Design review of a nanobody against yeast RAM2

The nanobody covered a largely helical surface of Saccharomyces cerevisiae RAM2, the alpha subunit shared by protein farnesyltransferase and geranylgeranyltransferase type-1. On this surface, a small hydrophobic patch lay among acidic and basic side chains. Every statement about binding here rests on a computed assessment of predicted structures, not on measurement.

Target sequence: MEEYDYSDVKPLPIETDLQDELCRIMYTEDYKRLMGLARALISLNELSPRALQLTAEIIDVAPAFYTIWNYRFNIVRHMMSESEDTVLYLNKELDWLDEVTLNNPKNYQIWSYRQSLLKLHPSPSFKRELPILKLMIDDDSKNYHVWSYRKWCCLFFSDFQHELAYASDLIETDIYNNSAWTHRMFYWVNAKDVISKVELADELQFIMDKIQLVPQNISPWTYLRGFQELFHDRLQWDSKVVDFATTFIGDVLSLPIGSPEDLPEIESSYALEFLAYHWGADPCTRDNAVKAYSLLAIKYDPIRKNLWHHKINNLN

Starting nanobody (VHH): EVQLVESGGGLVQAGGSLRLFCAASKFIFKIWAMAWLRQAPGKRREWVATIRAEGSTYYADSVKDRFTISRDNAKNTVSLQMNSLKPEDTAIYFCARDATTPFDALGTEFQTWGQGTQVTVSS

The two are predicted to dock like this:
């Protein structure tokens, strides 16, 4: 975009006596020139507008190159300290970074750099971050880099105001979206010091409603188990969740363990797994757990039969 | 840098109509709420209308039912159709990026980059 004069800069060549097997053996002359200039300007510790532009050009062709991101950060930090409007300067950098993000949605270093910019920013705003976060999640609702950055923002700003509703909306759109379920758990773990009994009861009802819609969906069963483990002392759920889970397996626990042909179909193998785990934690119910794991091994999840046998062995 | 360039202003009789245009570049236009502001001589800048990325529209009471904000994400443009113009609508009109959260309808954080476009309504 902007053209700068580098005629005073002596490019430094790549100096390696070792392995020549680079993923980009056929480097262009433009790439070699850009990298030579970058090595020279880094060695001079030049923190200038032309150096900033050079880093942008290099990031465009080599966005995973950590040294260039670090150099750009040093330039931005220096130039903002000389700016009359630091907020405007850093917001311009964030706007540029949004463009880079669009072209490189899976690049971890973009999000790390963004965190560094927010930490440097004199008045950072979670609201400012929401447009790019929405775009990236709408494009790929399972992009763990973007979810990780959103979680970091919640913690950095101490702001969870919209996160439960956001996770709920994504689960309504795709009940199988495990990233949305994981983010819902992140909310309950981090957003509040005290969770009311009404909120816990409402959450159990939410979980049970989603299981009822698709009983063979692993995400809400895993979520239910995790939620119960984290908040057990504040819950009076044990008989309610056991009764609920039992509705998805019929009477298979009252049947003799025979051949798979003699056992009925069930609505959810994950319900059976949940019950086995629950019963295995108490010596008084361990025989029920052994039977449930045996049924999983024989018919309801035989692909993982070695796991179930291992679980049984550990109960003894 | 972000660019917002306003156009379409001019002189018009009271009761007439004008359509303003804003060309946006060098940011991801489709994910931002956009707004129109105006500033009469000697007055503070005033919010006129907002259009969210998904298309929801909001208007100041003084222009409701007379002005229509719209956007074209393919062309990176925001438009303001102004009907039934009054002399008190005379102002420089600015296109703005609205940094307000997507959950709030009313903008409080507006960013402008252009010189604006003059609208003059004669009685």
């Amino acid at each position: 975009m902007e053209e700068y004069d580098y005629s005073d800069v002596k490019p430094l060549p790549i100096e390696t006596d070792l392995q020549d097997e680079l993923c980009r053996i056929m480097y262009t002359e433009d790439y070699k020139r850009l990298m030579g200039l970058a090595r020279a300007l880094i060695s001079l510790n030049e923190l200038s507008p032309r150096a900033l532009q050079l880093t942008a050009e290099i990031i465009d062709v080599a966005p995973a190159f950590y040294t260039i991101w670090n150099y750009r950060f040093n330039i931005v930090r220096h130039m903002m300290s000389e700016s009359e409007d630091t907020v405007l300067y850093l917001n311009k950098e964030l706007d540029w970074l949004d463009e880079v993000t669009l072209n490189n949605p899976k690049n971890y270093q973009i999000w790390s750099y963004r965190q560094s910019l927010l930490k440097l920013h004199p008045s950072p705003s979670f609201k400012r971050e929401l447009p790019i976060l929405k775009l990236m999640i709408d494009d790929d609702s399972k992009n763990y880099h973007v979810w990780s950055y959103r979680k970091w923002c919640c913690l950095f700003f101490s702001d969870f105001q919209h996160e439960l509703a956001y996770a709920s909306d994504l689960i309504e759109t795709d009940i199988y979206n495990n990233s949305a379920w994981t983010h819902r758990m992140f909310y309950w773990v981090n957003a509040k010091d005290v969770i009311s009994k009404v909120e816990l009861a409402d959450e159990l009802q939410f979980i049970m409603d989603k299981i009822q819609l698709v009983p063979q969906n692993i995400s809400p069963w895993t979520y239910l188990r995790g939620f119960q483990e984290l908040f057990h002392d504040r819950l009076q759920w044990d008989s309610k969740v056991v009764d609920f889970a039992t509705t998805f397996i019929g009477d298979v626990l009252s049947l003799p363990i025979g051949s798979p042909e003699d056992l009925p179909e069930i609505e959810s193998s994950y319900a059976l797994e949940f019950l086995a785990y629950h019963w295995g934690a108490d010596p008084c119910t361990r025989d029920n757990a052994v039977k449930a794991y045996s049924l999983l091994a024989i018919k309801y999840d035989p692909i993982r039969k070695n796991l179930w046998h291992h679980k049984i062995n550990n109960l003894n | 840098e972000v660019q917002l360039v306003e156009s379409g202003g001019g002189l018009v009789q009271a009761g007439g109509s004008l359509r303003l245009f804003c060309a946006a570049s060098k940011f991801i236009f489709k994910i931002w709420a956009m707004a129109w502001l105006r500033q009469a001589p000697g007055k503070r800048r005033e919010w006129v209308a907002t259009i969210r990325a998904e298309g929801s529209t909001y208007y100041a009471d003084s222009v409701k039912d007379r002005f229509t904000i719209s956007r074209d994400n393919a062309k990176n443009t925001v438009s303001l159709q102004m009907n039934s113009l009054k002399p008190e609508d005379t102002a420089i009109y600015f296109c703005a990026r609205d940094a307000t959260t997507p959950f709030d309808a009313l903008g409080t954080e507006f960013q402008t980059w252009g010189q604006g476009t003059q609208v003059t309504v004669s009685s």

Residues are numbered sequentially along each chain, not by an antibody scheme. At the start, the binder's CDR1 loop covered the hydrophobic patch: Ile28 lay against target Asp98, Glu99, Leu102 and Leu135, Ile31 against target Pro131, Ile132 and Leu135, and Trp32 against target Arg128 and Pro131. In CDR3, Arg97 formed a salt bridge with target Asp95, Thr101 met target Lys127, and Phe103 rested on target His162. The framework's Glu1 and Val2 touched target Lys92 and Asp95, respectively. Each variant below carried its swaps in the nanobody and was built from, and compared with, the best design so far.

1. Ala53Phe, in CDR2, was predicted to destabilize the complex. The alanine had made no steady contact with the target, and with phenylalanine the nanobody could not be placed with confidence. No lost contact of the alanine explained this, although a bulky ring may have disturbed the neighboring loops. The starting design was retained.

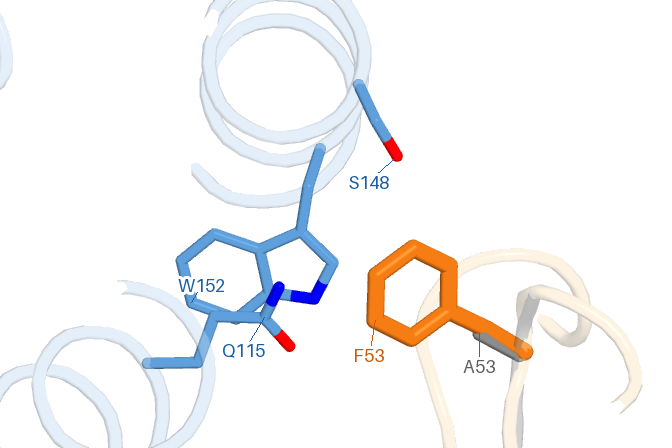
Ala53Phe near target Gln115, Ser148 and Trp152, with the earlier binder overlaid on the new pose, the old side chain in gray, the new one in orange and target residues in blue. Dashes in these pictures mark polar contacts in a single prediction; only those that persist from model to model count as bonds in the text.

2. With Ala53Ser at the same position, predicted affinity rose. Serine, like alanine, had no lasting contact with the target. Elsewhere, binder Phe103 gained packing against target Ala165, while binder Val2 lost its contact with target Asp95 and binder Ile28 with target Leu135. Any benefit of the small, polar side chain was therefore probably indirect. This variant became the best design so far.

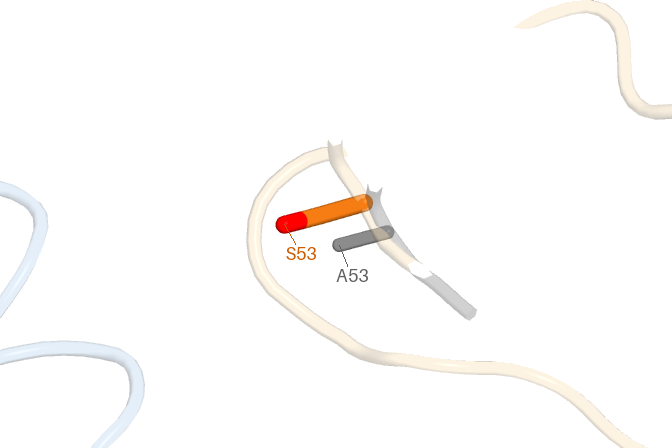
Ala53Ser, with no target residue near enough to be drawn.

3. The Ile31Phe variant, altered in CDR1, was predicted to bind much more weakly. Isoleucine had fitted against target Pro131, Ile132 and Leu135, whereas phenylalanine left no reliable binding arrangement. Both side chains are hydrophobic, so the size and flat shape of the ring were the likelier problem. Ile31 stayed.

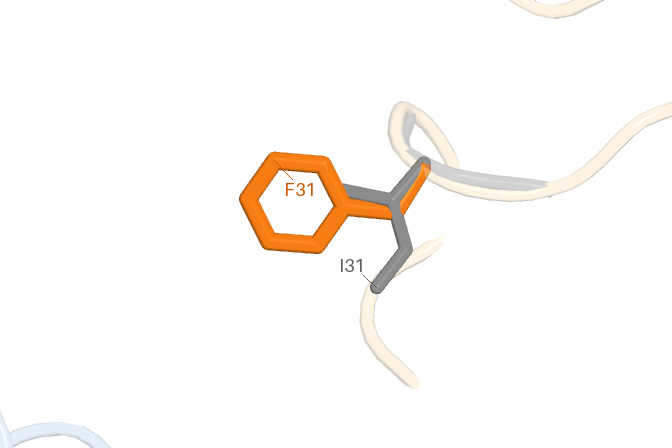
Ile31Phe, with the earlier binder overlaid on the new pose and no target residue within drawing range.

4. Ser53Asp put a negative charge in CDR2, and predicted affinity fell sharply. The serine had no steady target contact to lose, yet with aspartate the binder's position became uncertain. The contacts did not explain the loss, but the results at this position suggested a preference for small, uncharged side chains. Ser53 was kept.

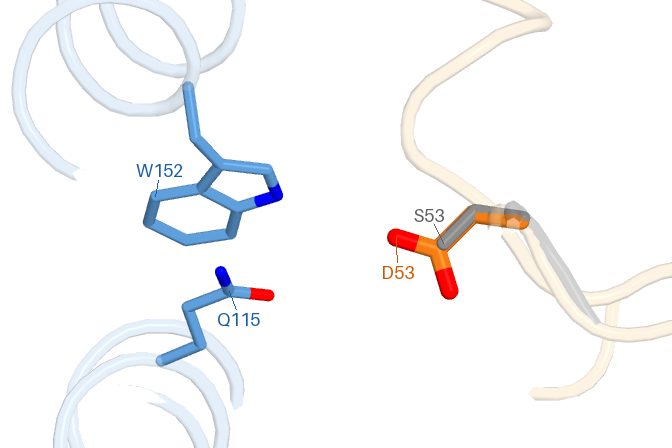
Ser53Asp with target Gln115 and Trp152, the earlier binder superposed on the new pose.

5. Ile28Val shortened a CDR1 side chain by one carbon and was predicted to stabilize the complex. Valine lay against target Asp98, Glu99 and Leu102, just as isoleucine had. Since the partners were unchanged, the reason was unclear, though the smaller branched group may have sat more comfortably against this helix. Val28 was carried forward alongside Ser53.

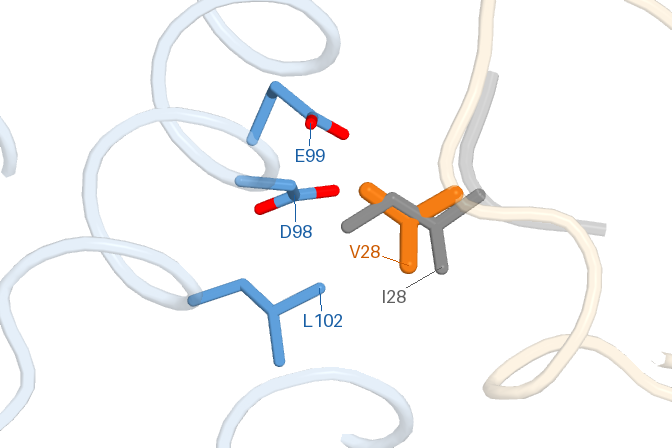
Ile28Val beside target Asp98, Glu99 and Leu102.

6. Val28Trp, at the same CDR1 site, brought a large fall in predicted affinity. Valine's packing against target Asp98, Glu99 and Leu102 gave way to a model with no dependable placement of the binder. A site that accepted isoleucine and favored valine probably had too little room for an indole ring. The swap was dropped.

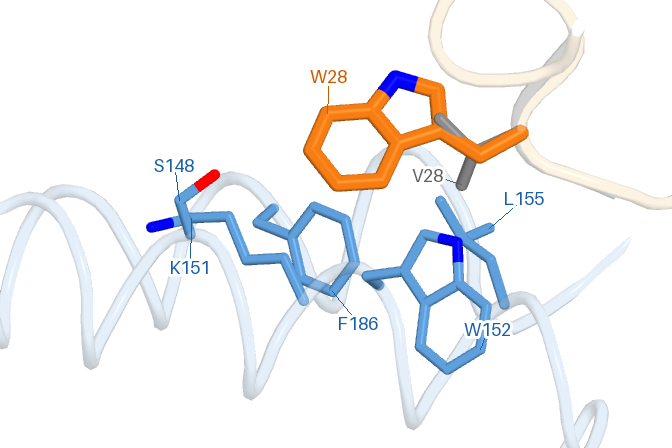
Val28Trp with target Ser148, Lys151, Trp152, Leu155 and Phe186, the earlier binder overlaid on the new pose.

7. Thr101Ser, in CDR3, left predicted affinity about the same. Threonine had rested against target Lys127 and Leu130, while serine, lacking the methyl group, only grazed target Leu130 and His162. Binder Glu1 gained a salt bridge with target Lys92, and binder Asp104 a hydrogen bond to target Gln161. These gains may have offset the lost packing, or that packing may have mattered little. Thr101 remained.

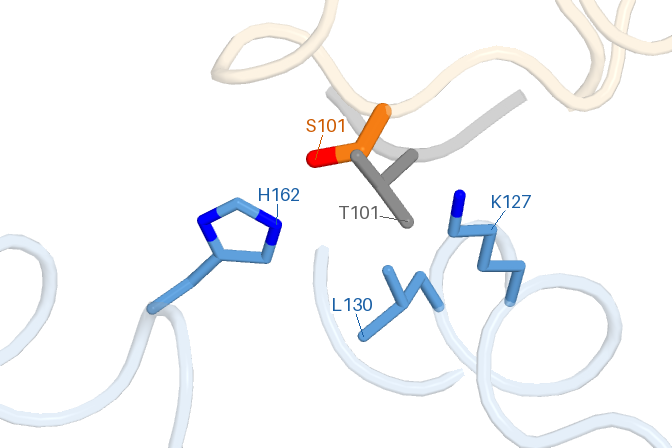
Thr101Ser with target Lys127, Leu130 and His162.

8. Phe27Trp enlarged an aromatic residue in CDR1 and was predicted to destabilize the complex severely. In the best design so far, phenylalanine lay against target Asp95; with tryptophan, no trustworthy pose emerged. The larger ring may have crowded the interface or distorted the loop that presented binder Val28 and Ile31. Phe27 was retained.

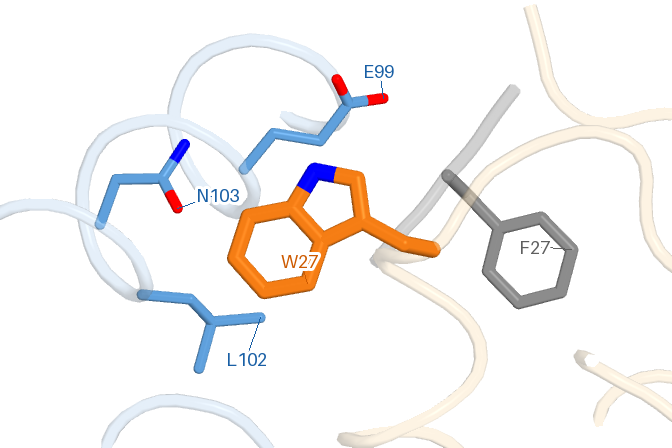
Phe27Trp near target Glu99, Leu102 and Asn103, with the earlier binder superposed on the new pose.

9. A variant combining Ile31Thr in CDR1 with Asp104Thr in CDR3 was predicted to bind far more weakly. Binder Ile31 had contacted target Asp98, Pro131, Ile132 and Leu135, while binder Asp104 had only brushed target Lys127 and His162. The new complex could not be modelled with confidence. Placing a hydroxyl group on the hydrophobic patch was a plausible cause, but so was removing a negative charge near the lysine, and the two effects could not be separated. Neither swap was kept.

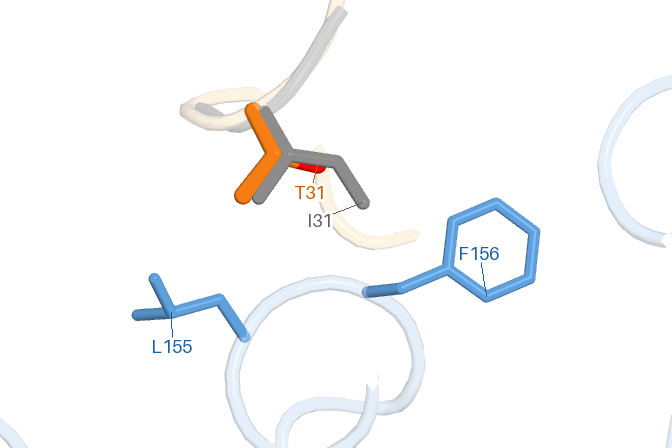
Ile31Thr with target Leu155 and Phe156, the earlier binder overlaid on the new pose.

10. Arg97Tyr and Phe103His were made together in CDR3, and predicted affinity fell steeply. Arginine had formed a salt bridge with target Asp95, despite lying near the like charge of target Arg128. Phenylalanine had rested on target His162, Ala165 and Tyr166. After the swaps, the binder's placement was unreliable. Losing the charge pair, substituting a smaller and more polar ring, or both could have been responsible. The best design so far was unchanged.

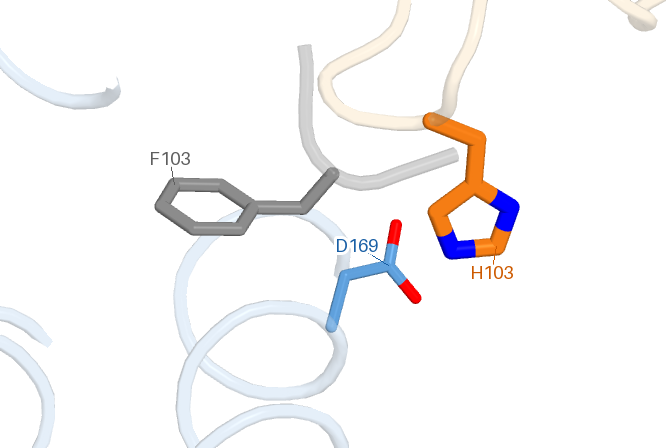
Phe103His with target Asp169, the earlier binder superposed on the new pose.

11. Ala99Leu and Phe103Tyr, also paired in CDR3, were predicted to stabilize the complex greatly. Tyrosine preserved the ring's packing against target His162, Ala165 and Tyr166 and also reached target Asp169, forming a hydrogen bond. Alanine had lightly touched target Lys127, and leucine made similarly glancing contact with target Lys127 and Arg128. Binder Thr101 lost its packing against target Leu130. A hydroxyl meeting a carboxylate offered the most visible explanation, but neither swap was tested alone, so the gain belonged to the pair. Both were carried forward.

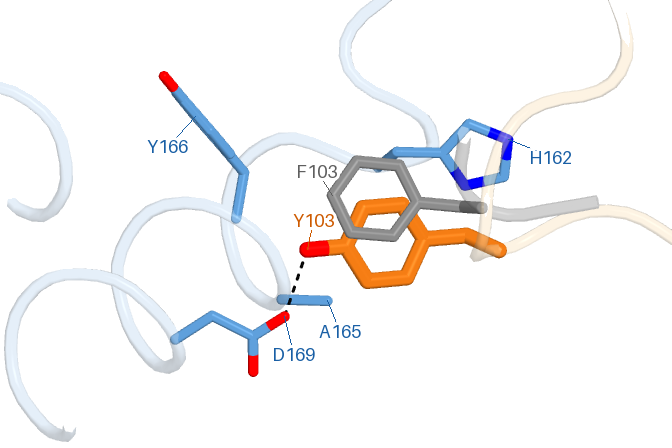
Phe103Tyr among target His162, Ala165, Tyr166 and Asp169.

12. With Asp104Gln in CDR3, the nanobody was predicted to bind more weakly. In the best design so far, the aspartate now formed a salt bridge with target Lys127 and a hydrogen bond to target His162. Neutral glutamine offered only a hydrogen bond to that lysine. Binder Glu1 gained packing and a salt bridge with target Lys92, and binder Leu99 settled against target Arg128, but these apparently did not make up for the carboxylate. Asp104 stayed.

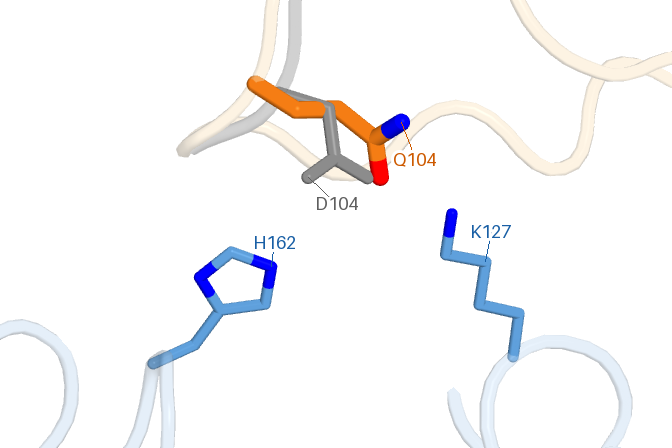
Asp104Gln beside target Lys127 and His162.

13. Trp32Glu exchanged a CDR1 aromatic for an acid, and predicted affinity fell. Tryptophan had covered target Arg128 and Pro131. Glutamate kept only the proline contact and brought its negative charge close to target Asp98. Lost packing and repulsion probably outweighed the gains elsewhere: hydrogen bonds from binder Gln3 to target Asp95 and from binder Gln111 to target Arg128, and packing of binder Leu99 against that arginine. Trp32 was kept.

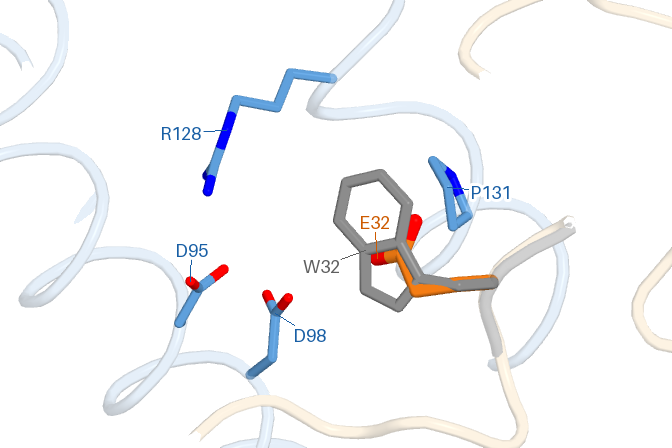
Trp32Glu with target Asp95, Asp98, Arg128 and Pro131.

14. Lys26Asn, in CDR1, made no appreciable difference to predicted affinity. Lysine and asparagine each only skimmed target Asp95, which suggested that the positive charge had contributed little. Binder Gln111 gained packing against target Arg128, without evident benefit. The swap was not adopted.

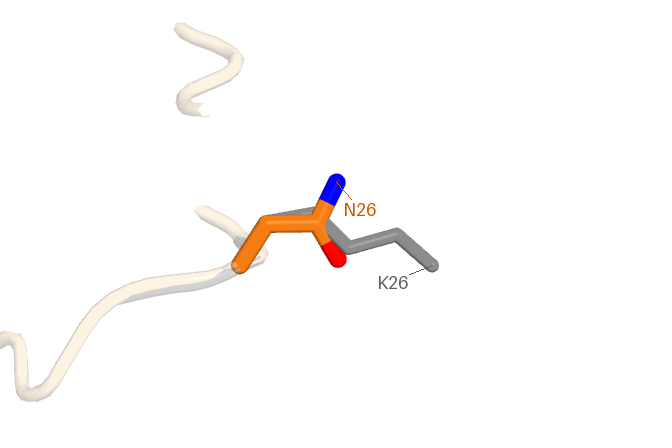
Lys26Asn, with no target residue close enough to appear.

The best design overall was variant 11, carrying Ile28Val, Ser53 from the Ala53Ser swap, Ala99Leu and Phe103Tyr. It was predicted to bind much more tightly than the starting nanobody, and its interface was modelled with confidence.

Final sequence: EVQLVESGGGLVQAGGSLRLFCAASKFVFKIWAMAWLRQAPGKRREWVATIRSEGSTYYADSVKDRFTISRDNAKNTVSLQMNSLKPEDTAIYFCARDLTTPYDALGTEFQTWGQGTQVTVSS

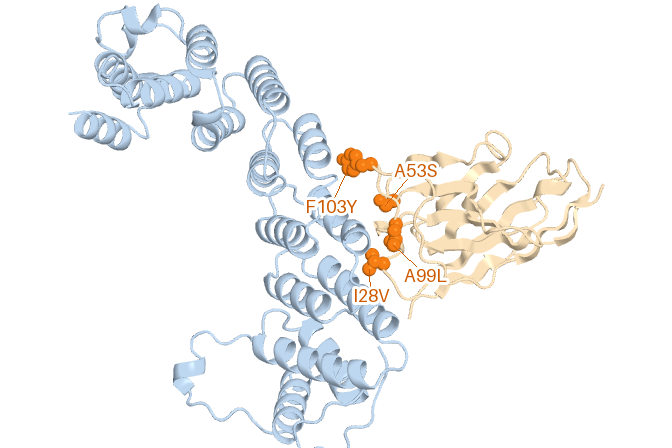
The whole final complex, with the target in pale blue, the binder in pale orange and the side chains that differ from the start as orange spheres.

On this target, the predictions favored a closely sized hydrophobic CDR1. Binder Val28 lay against target Asp98 and Glu99, and binder Ile31 against target Asp98, Pro131, Ile132 and Leu135. Around these branched residues, binder Phe27 met target Asp95, Lys30 met target Leu102, and Trp32 covered target Arg128 and Pro131. Larger aromatics at binder positions 27, 28 and 31 were strongly disfavored, and an acid at 32 also lowered predicted affinity.

In CDR3, the predictions favored complementary charges and an aromatic ring able to donate a hydrogen bond. Binder Tyr103, introduced together with Leu99, rested on target His162, Ala165 and Tyr166 and bonded to target Asp169. Binder Asp104 and Glu109 paired with target Lys127, and binder Arg97 with target Asp95. Of these charged residues, only Asp104 was changed alone, and the acid was preferred to glutamine. Binder positions 26 and 101 tolerated the modest swaps tried, while position 53 in CDR2 did best with a small, neutral serine and poorly with bulk or negative charge, despite making no steady contact with the target.